# Fitting a nanobody to an archaeal ribosomal protein

How does a binder grip a surface where lysines and acidic side chains are interspersed with isoleucines and exposed backbone? It must cover nonpolar patches while leaving polar groups either a partner or access to water. The target here is a large ribosomal subunit protein uL15/eL18 domain-containing protein from Candidatus Pacearchaeota.

Target sequence: MNKVKIERKLRRKTDPSLVSTIITSKKNPAWIKISHIISGPRRRKIALNLDEISAQCKDGESVLVPGKVLGTGNLDKKLKIVALHFSESAREKLKKSKIEMLHIDEEMKKNPHAKDIKILTERK

Starting nanobody: QVKLEESGGGSVQTGGSLRLTCAASGRTFSDYSMGWFRQAPGKEREFVSGISWNGGGTGYADSVKGRFTISRDNAKNTVDLQMNSLKPEDTAIYYCAATLFLSLQRNAKYYDYWGQGTQVTVSS

Predicted starting complex, target first:
């Protein structure tokens, strides 16, 4: 799919925030991997529960889910979690545990070189 | 999860060459940046070379720069380290490692998956 076709498809998406995130990340070489994931079909398949995130992370890490974070299970580690979307139950649990939640846009602004960010795409 | 297995180690005389291959199993090999580390007896594990998830960035320890070349083939799920002009101080166990972090990592603590290692011995 060439650039013109990608841009037309992006304009038809129902979420203007997602379109903006894709465009912004594509212009930044450090974030182009994330742009590739969220602009394609993998984005819809990436939905991780809190226990799945906990199992793949170490204490103190910054973790990016290029999709959705869901609220099943518990997160027993001190993390920063970056994602496109957090379910209401995930938000409630993470707020209660005082775990920092960020949208990908916010992380790109704060961390334009993508330093020390772990990417999670697989369940478990 | 990715599983890593090194091969190509062995004994060689000073000035010789060896090619190490790291074979990865897993559907998402291209999600990982990869590194080679080595550990000589009585010494700490040290960074040798690294390559980004898409092959666009490489790094080398000063002690191997110009002599070693890292490459990857995401279709074959392999990372190679071509080692030329070998010296006795290159004698070590060589480890392949994978990281989910976006940026290329030189510190071993950022690597999540490790191979079992392969011995390289360089005699005078």
């Amino acid at each position: 799919m060439n650039k013109v076709k990608i841009e037309r498809k992006l304009r038809r998406k129902t979420d203007p925030s997602l379109v903006s995130t894709i465009i912004t990340s594509k212009k930044n070489p450090a974030w182009i991997k994330i742009s590739h994931i969220i602009s394609g079909p993998r984005r819809r398949k990436i939905a991780l529960n809190l226990d799945e995130i906990s199992a793949q992370c170490k204490d103190g890490e910054s973790v990016l889910v290029p999709g959705k974070v869901l609220g099943t299970g518990n997160l027993d580690k001190k993390l920063k979690i970056v994602a496109l979307h957090f379910s209401e139950s995930a938000r409630e649990k993470l707020k209660k545990s005082k775990i920092e939640m960020l949208h990908i846009d916010e992380e790109m602004k704060k961390n334009p070189h993508a330093k020390d960010i772990k990417i999670l795409t697989e369940r478990k | 999860q990715v599983k890593l297995e090194e091969s190509g180690g062995g004994s060689v005389q000073t000035g010789g060459s060896l090619r190490l291959t790291c074979a990865a199993s897993g559907r998402t090999f291209s999600d990982y940046s990869m590194g080679w580390f080595r550990q000589a007896p009585g010494k700490e594990r040290e960074f040798v070379s690294g390559i980004s998830w898409n092959g666009g960035g490489t790094g080398y320890a000063d002690s191997v720069k110009g002599r070693f070349t890292i490459s990857r083939d995401n279709a074959k799920n392999t990372v190679d380290l071509q080692m030329n002009s070998l010296k006795p101080e290159d004698t070590a166990i060589y480890y392949c490692a994978a990281t989910l972090f976006l940026s290329l990592q030189r510190n071993a603590k950022y690597y999540d998956y490790w191979g079992q290692g392969t011995q390289v011995t360089v005699s005078s």

Numbering runs sequentially along each chain rather than following an antibody scheme. All structures, and all gains, losses and ties, are computed rather than measured.

Initially, binder residues L100, F101 and L102, in the CDR3 loop, lie along target residues D116 to I119, where a loop becomes a strand. CDR1 reaches target K33, R42 and E122, and CDR2 also meets K33.

## Trial 1: F101I+D112T

Problem: What follows from putting two branched side chains into CDR3?

Solution: Predicted affinity is much lower. Binder F101 lies against target E61, D116, I117 and K118, while binder D112 forms a salt bridge with that lysine. The variant cannot be placed reliably. Losing the ring, the charge or both could be responsible. The starting design remains the running best.

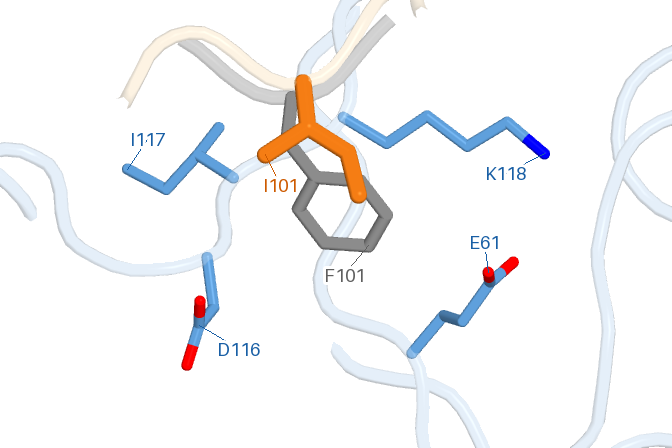
F101I beside target E61, D116, I117 and K118, with the old side chain gray, the new orange and target residues blue. Each close-up shows one of several predicted models, with close polar atoms joined by dashes; the text goes by what most predictions agree on, which may be fewer bonds.

## Trial 2: L100F+F101S

Problem: What if the aromatic ring moves one position earlier?

Solution: The move is predicted to impair binding severely and is discarded. Binder L100 rests against target K118 and shares a backbone hydrogen bond with target I119. No dependable arrangement emerges for the variant. Phenylalanine may crowd that strand, while serine offers little of F101's surface.

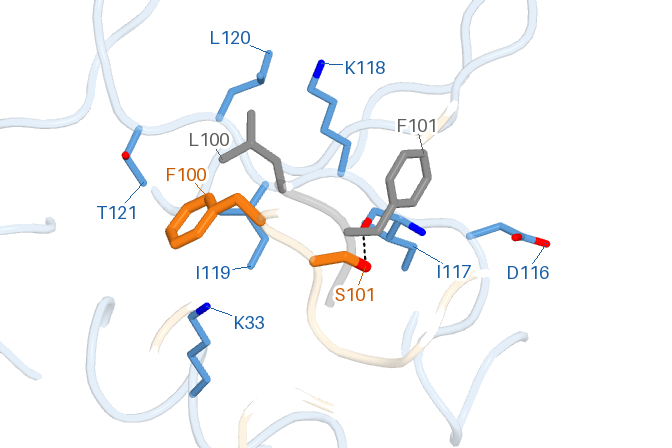
L100F+F101S with target K33 and D116 through T121.

## Trial 3: Y111R+D112K

Problem: How does positive charge late in CDR3 affect binding?

Solution: Predicted affinity is far lower, so the running best stands. Binder Y111 only grazes target K58, but binder D112 pairs with target K118. Although the new geometry is uncertain, replacing that attraction with positive charges near lysines plausibly causes repulsion.

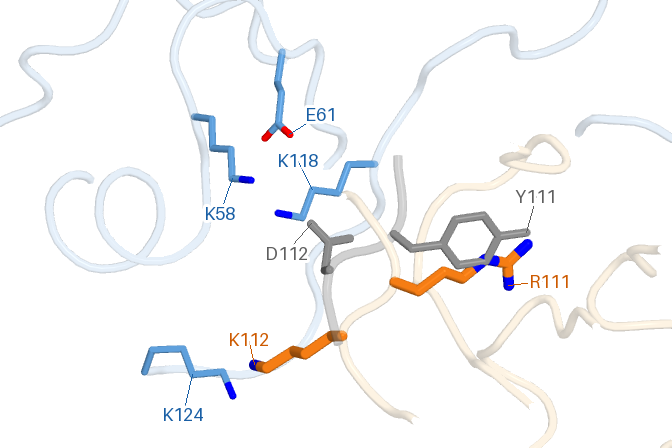
Y111R+D112K with target K58, E61, K118 and K124.

## Trial 4: L102I+Q105K

Problem: What do a leucine isomer and a new lysine do in CDR3?

Solution: Together they are predicted to improve binding, giving a new running best. Binder I102 keeps leucine's backbone hydrogen bond to target I117 and its contacts with target I34, A114 and I119, while trading packing against K33 for I117. Binder K105 forms a salt bridge with target D116, which glutamine only brushes, and binder Y110 loses its packing there. Either the nonpolar fit or the charge pair could supply the gain.

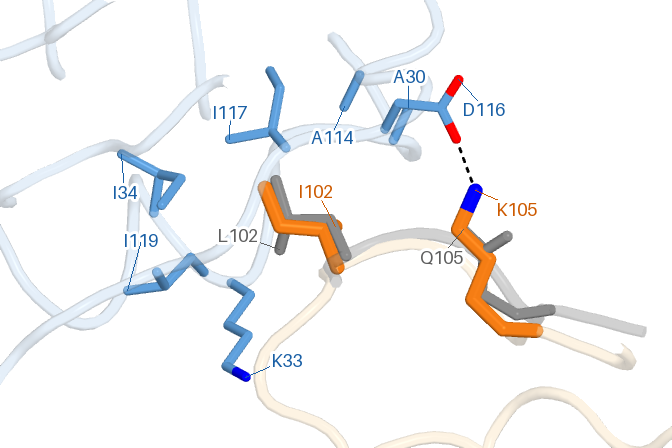
L102I+Q105K with target K33, I34, A114, D116, I117 and I119.

## Trial 5: W53D+S103Y

Problem: What happens when CDR2 gives up an aromatic residue and CDR3 acquires one?

Solution: Predicted affinity is much lower, and neither edit is kept. Binder W53 leans on target K33, while binder S103 skims target A114 to D116. The variant has no trustworthy placement. Aspartate might attract lysine but lacks tryptophan's broad face, and tyrosine may be too bulky beside the target loop.

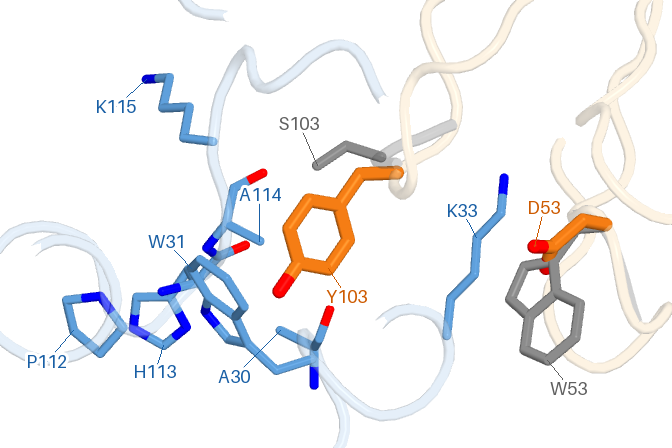
W53D+S103Y overlaid on the earlier pose, with target K33, H113, A114 and K115.

## Trial 6: T28S+D31N

Problem: How does CDR1 respond to two close chemical relatives?

Solution: The pair is predicted to impair binding greatly and is dropped. Binder T28 hydrogen-bonds to target E122. Binder D31 forms a salt bridge with target R42 and hydrogen bonds with K33 and T121. The new contacts are uncertain. Asparagine cannot preserve the charge pair, though losing threonine's methyl group may also matter.

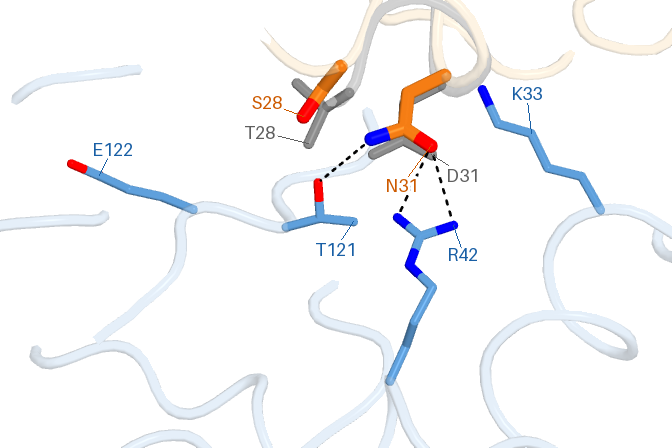
T28S+D31N with target K33, R42, T121 and E122.

## Trial 7: F101L

Problem: How does leucine compare with phenylalanine at binder position 101?

Solution: Predicted affinity is far lower, so F101 stays. Leucine still meets target D116, I117 and K118 but no longer reaches E61. Binder K109 also loses its backbone hydrogen bond to target K58. This single edit suggests that the ring's reach and flat shape matter beyond hydrophobicity.

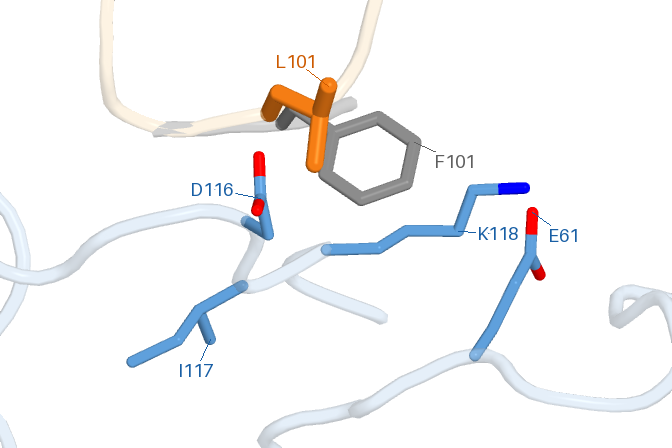
F101L with target E61, D116, I117 and K118.

## Trial 8: Y32S+L100V

Problem: What comes of shortening side chains in both CDR1 and CDR3?

Solution: These edits are predicted to impair binding sharply and are set aside. Binder Y32 has only marginal contact with target K33 and E122, whereas binder L100 sits on the target strand at K118 and I119. Without a reliable model of the variant, the contacts cannot apportion the loss.

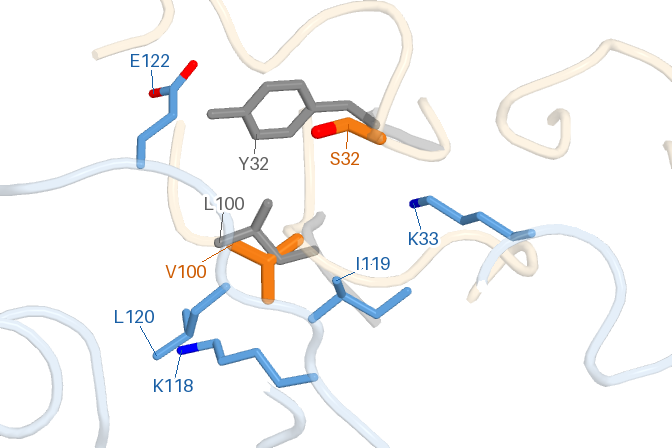
Y32S+L100V overlaid on the earlier pose, with target K33, K118, I119 and E122.

## Trial 9: I102G+Y110K

Problem: What do glycine and lysine bring to these CDR3 positions?

Solution: Predicted affinity is much lower, leaving the running best unchanged. Binder I102 nestles among target I34, A114, I117 and I119, while binder Y110 hardly meets target D116. The variant's placement is unresolved. Glycine probably leaves the nonpolar patch uncovered and loosens the loop, but lysine may contribute too.

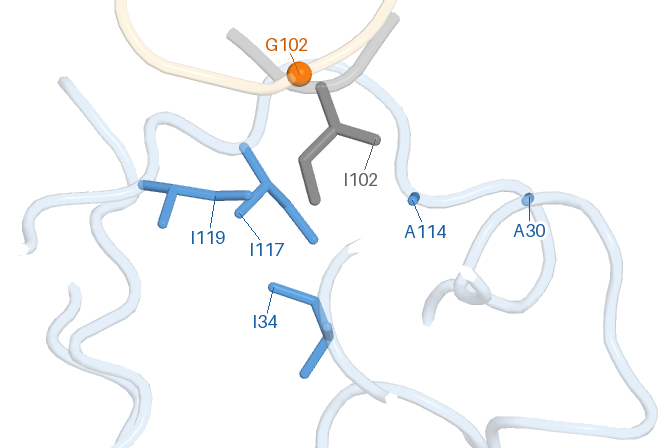
I102G overlaid on the earlier pose, with target I34, A114, I117 and I119.

## Trial 10: S103D

Problem: What does an acid do beside the target's K115 and D116?

Solution: It is predicted to improve binding and joins the running best. Where serine makes only glancing contact, binder D103 rests against target K115 and hydrogen-bonds to the backbone of target D116. These interactions apparently outweigh repulsion from D116's nearby carboxylate: an acidic residue still offers a backbone hydrogen-bond donor.

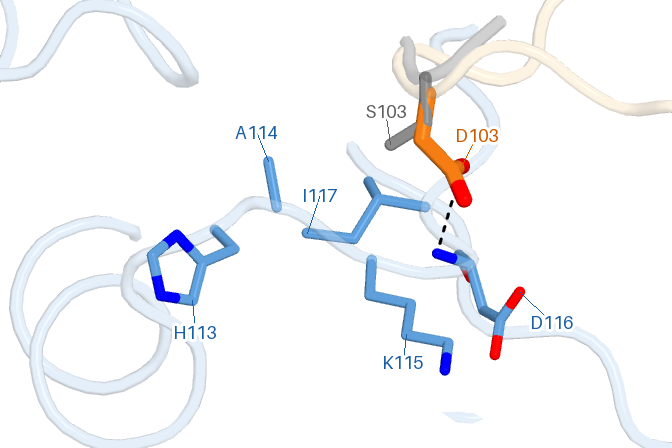
S103D with target H113 through I117.

## Trial 11: D31L+Y110W

Problem: How does extra nonpolar surface in CDR1 and CDR3 fare?

Solution: Predicted affinity is lower, and the pair is not retained. Binder L31 keeps the backbone hydrogen bond to target K33 and lies against K33, I37 and T121. It sheds aspartate's like-charge encounter with target E122, but also the R42 salt bridge and T121 hydrogen bond. Binder W110, like tyrosine, only grazes target D116. The missing polar contacts are a plausible cause, though the edits are not separated.

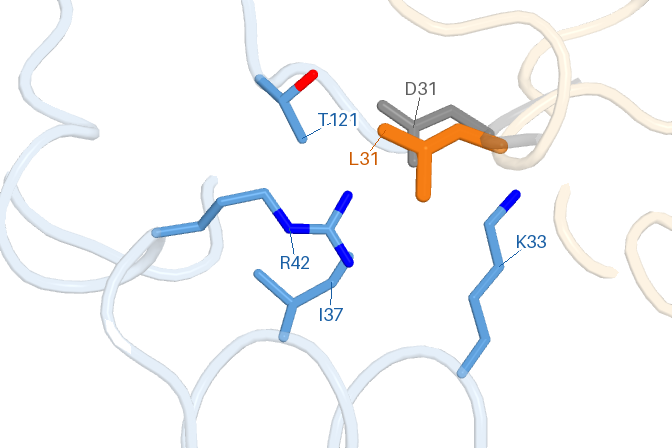
D31L with target K33, I37, R42 and T121.

## Trial 12: I102P

Problem: What is the effect of proline at binder position 102?

Solution: Proline is predicted to impair binding severely, so I102 stays. Isoleucine combines nonpolar packing with a backbone hydrogen bond to target I117. The variant yields no credible complex. Proline lacks an amide hydrogen and restricts backbone angles, so it probably disrupts that pairing.

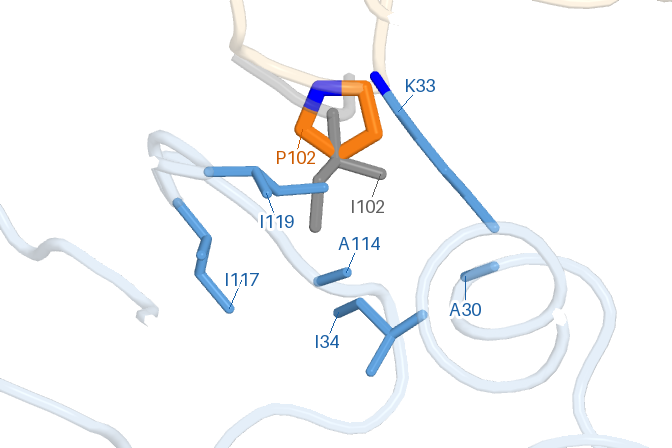
I102P overlaid on the earlier pose, with target I34, A114, I117 and I119.

## Trial 13: L100V

Problem: What does valine at binder position 100 do on its own?

Solution: Predicted affinity is lower, and leucine is retained. Both residues contact target K118 and pair with the backbone of target I119, so the contacts do not explain the difference. The larger loss in trial 8 hints at an added cost from Y32S, although that design also lacks D103.

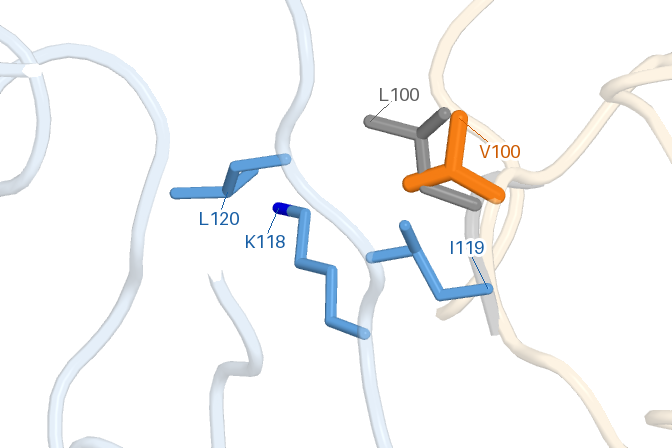
L100V with target K118, I119 and L120.

## Trial 14: L100W

Problem: How does tryptophan behave at the same position?

Solution: It is predicted to impair binding greatly and is discarded. Leucine's fit against target K118 and I119 gives way to an uncertain arrangement. With valine also disfavored, the position appears to prefer leucine's intermediate size and shape.

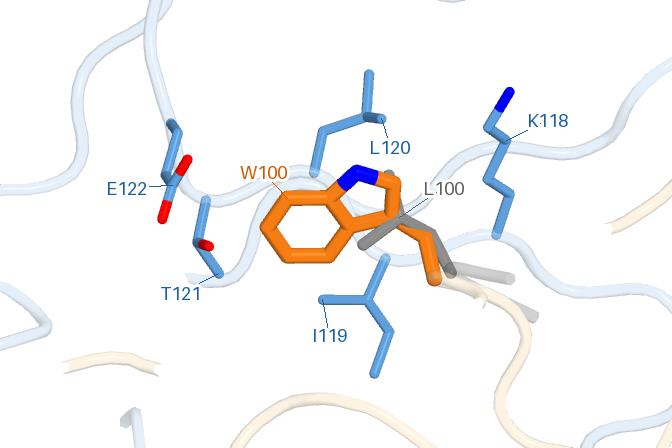
L100W with target K118 through E122.

## Trial 15: F101Y+Y113G

Problem: What happens when one CDR3 ring gains a hydroxyl and another is removed?

Solution: Predicted affinity is higher, and both edits enter the running best. Binder Y101 keeps the packing against target D116, I117 and K118 and now hydrogen-bonds to target E61. Binder L100 loses its packing against K118. Binder position 113 has no persistent target contact before or after, making the hydroxyl the likelier, though unisolated, cause.

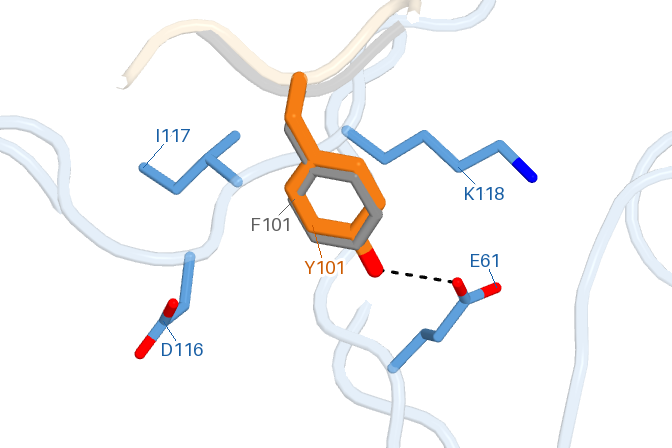
F101Y with target E61, D116, I117 and K118.

## Trial 16: K109R+G113Y

Problem: What follows from swapping lysine for arginine while restoring binder Y113?

Solution: Predicted affinity is about the same, so the running best stands. Binder R109 keeps lysine's backbone hydrogen bond to target K58, and the restored tyrosine merely brushes target K124. The nearly unchanged contacts are consistent with the tie.

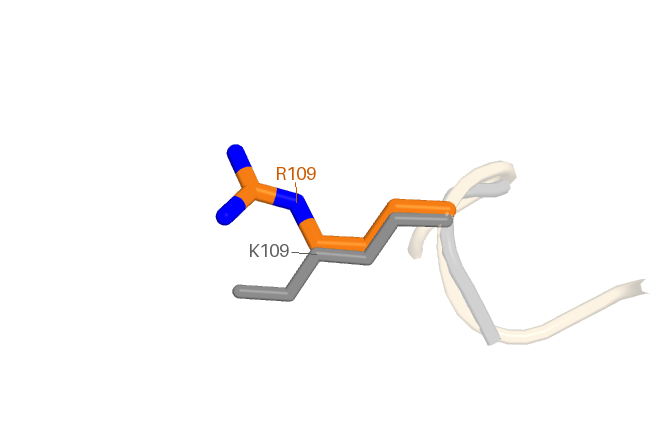
K109R, with no target residue close enough to draw.

## Trial 17: G56D+G113Y

Problem: What if the restored tyrosine comes with an acid in CDR2?

Solution: The pair is predicted to leave binding essentially unchanged and is not adopted. Neither position contacts the target consistently, before or after. Elsewhere, binder D31 gains a hydrogen bond to target T121, and binder D112 a salt bridge with target K58, without evident benefit. Both ties involving G113Y support the inference that F101Y drives the gain in trial 15.

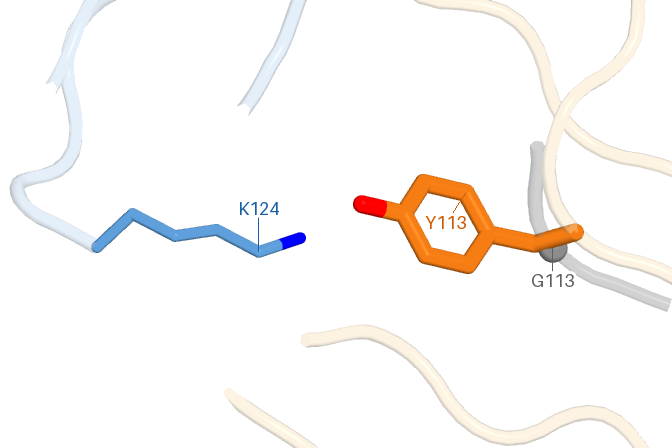
G113Y with target K124.

## The final design: F101Y+L102I+S103D+Q105K+Y113G

The overall best comes from trial 15 and includes the edits from trials 4 and 10. Its predicted affinity is much higher than the starting design's, and its interface is modelled with confidence.

Final sequence: QVKLEESGGGSVQTGGSLRLTCAASGRTFSDYSMGWFRQAPGKEREFVSGISWNGGGTGYADSVKGRFTISRDNAKNTVDLQMNSLKPEDTAIYYCAATLYIDLKRNAKYYDGWGQGTQVTVSS

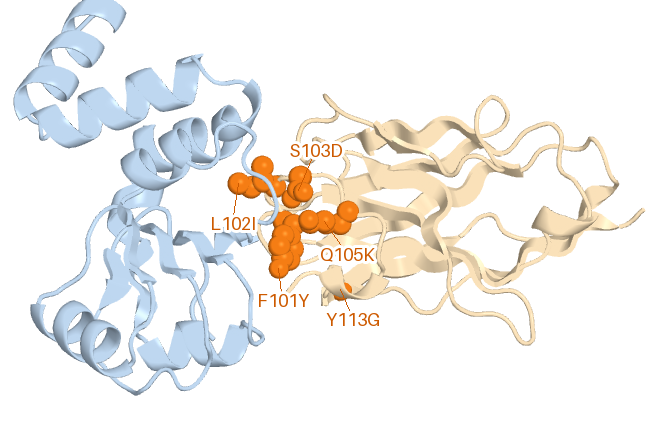
The whole final complex, with the target pale blue, the binder pale orange and side chains that differ from the start as orange spheres.

## What this target wants

The predictions favor a CDR3 whose backbone pairs with target I119 and I117 through binder positions 100 and 102. The preferred side chains are leucine at 100, an aromatic ring at 101, ideally tyrosine reaching target E61, and isoleucine at 102 against the nonpolar patch around target I34.

Around this core, they favor locally matched polar groups: binder D31 with target R42, binder D112 with target K118, binder K105 with target D116, and binder D103 with that residue's backbone. Binder T28 and W53 look worth keeping, although each is edited only as part of a pair. Binder positions 56 and 113 appear tolerant, and 109 seems to accept arginine.

The predictions disfavor shrinking or enlarging L100, removing the ring at 101 and placing proline at 102. Paired edits also argue against glycine at 102 and against giving up the acids at 31 and 112.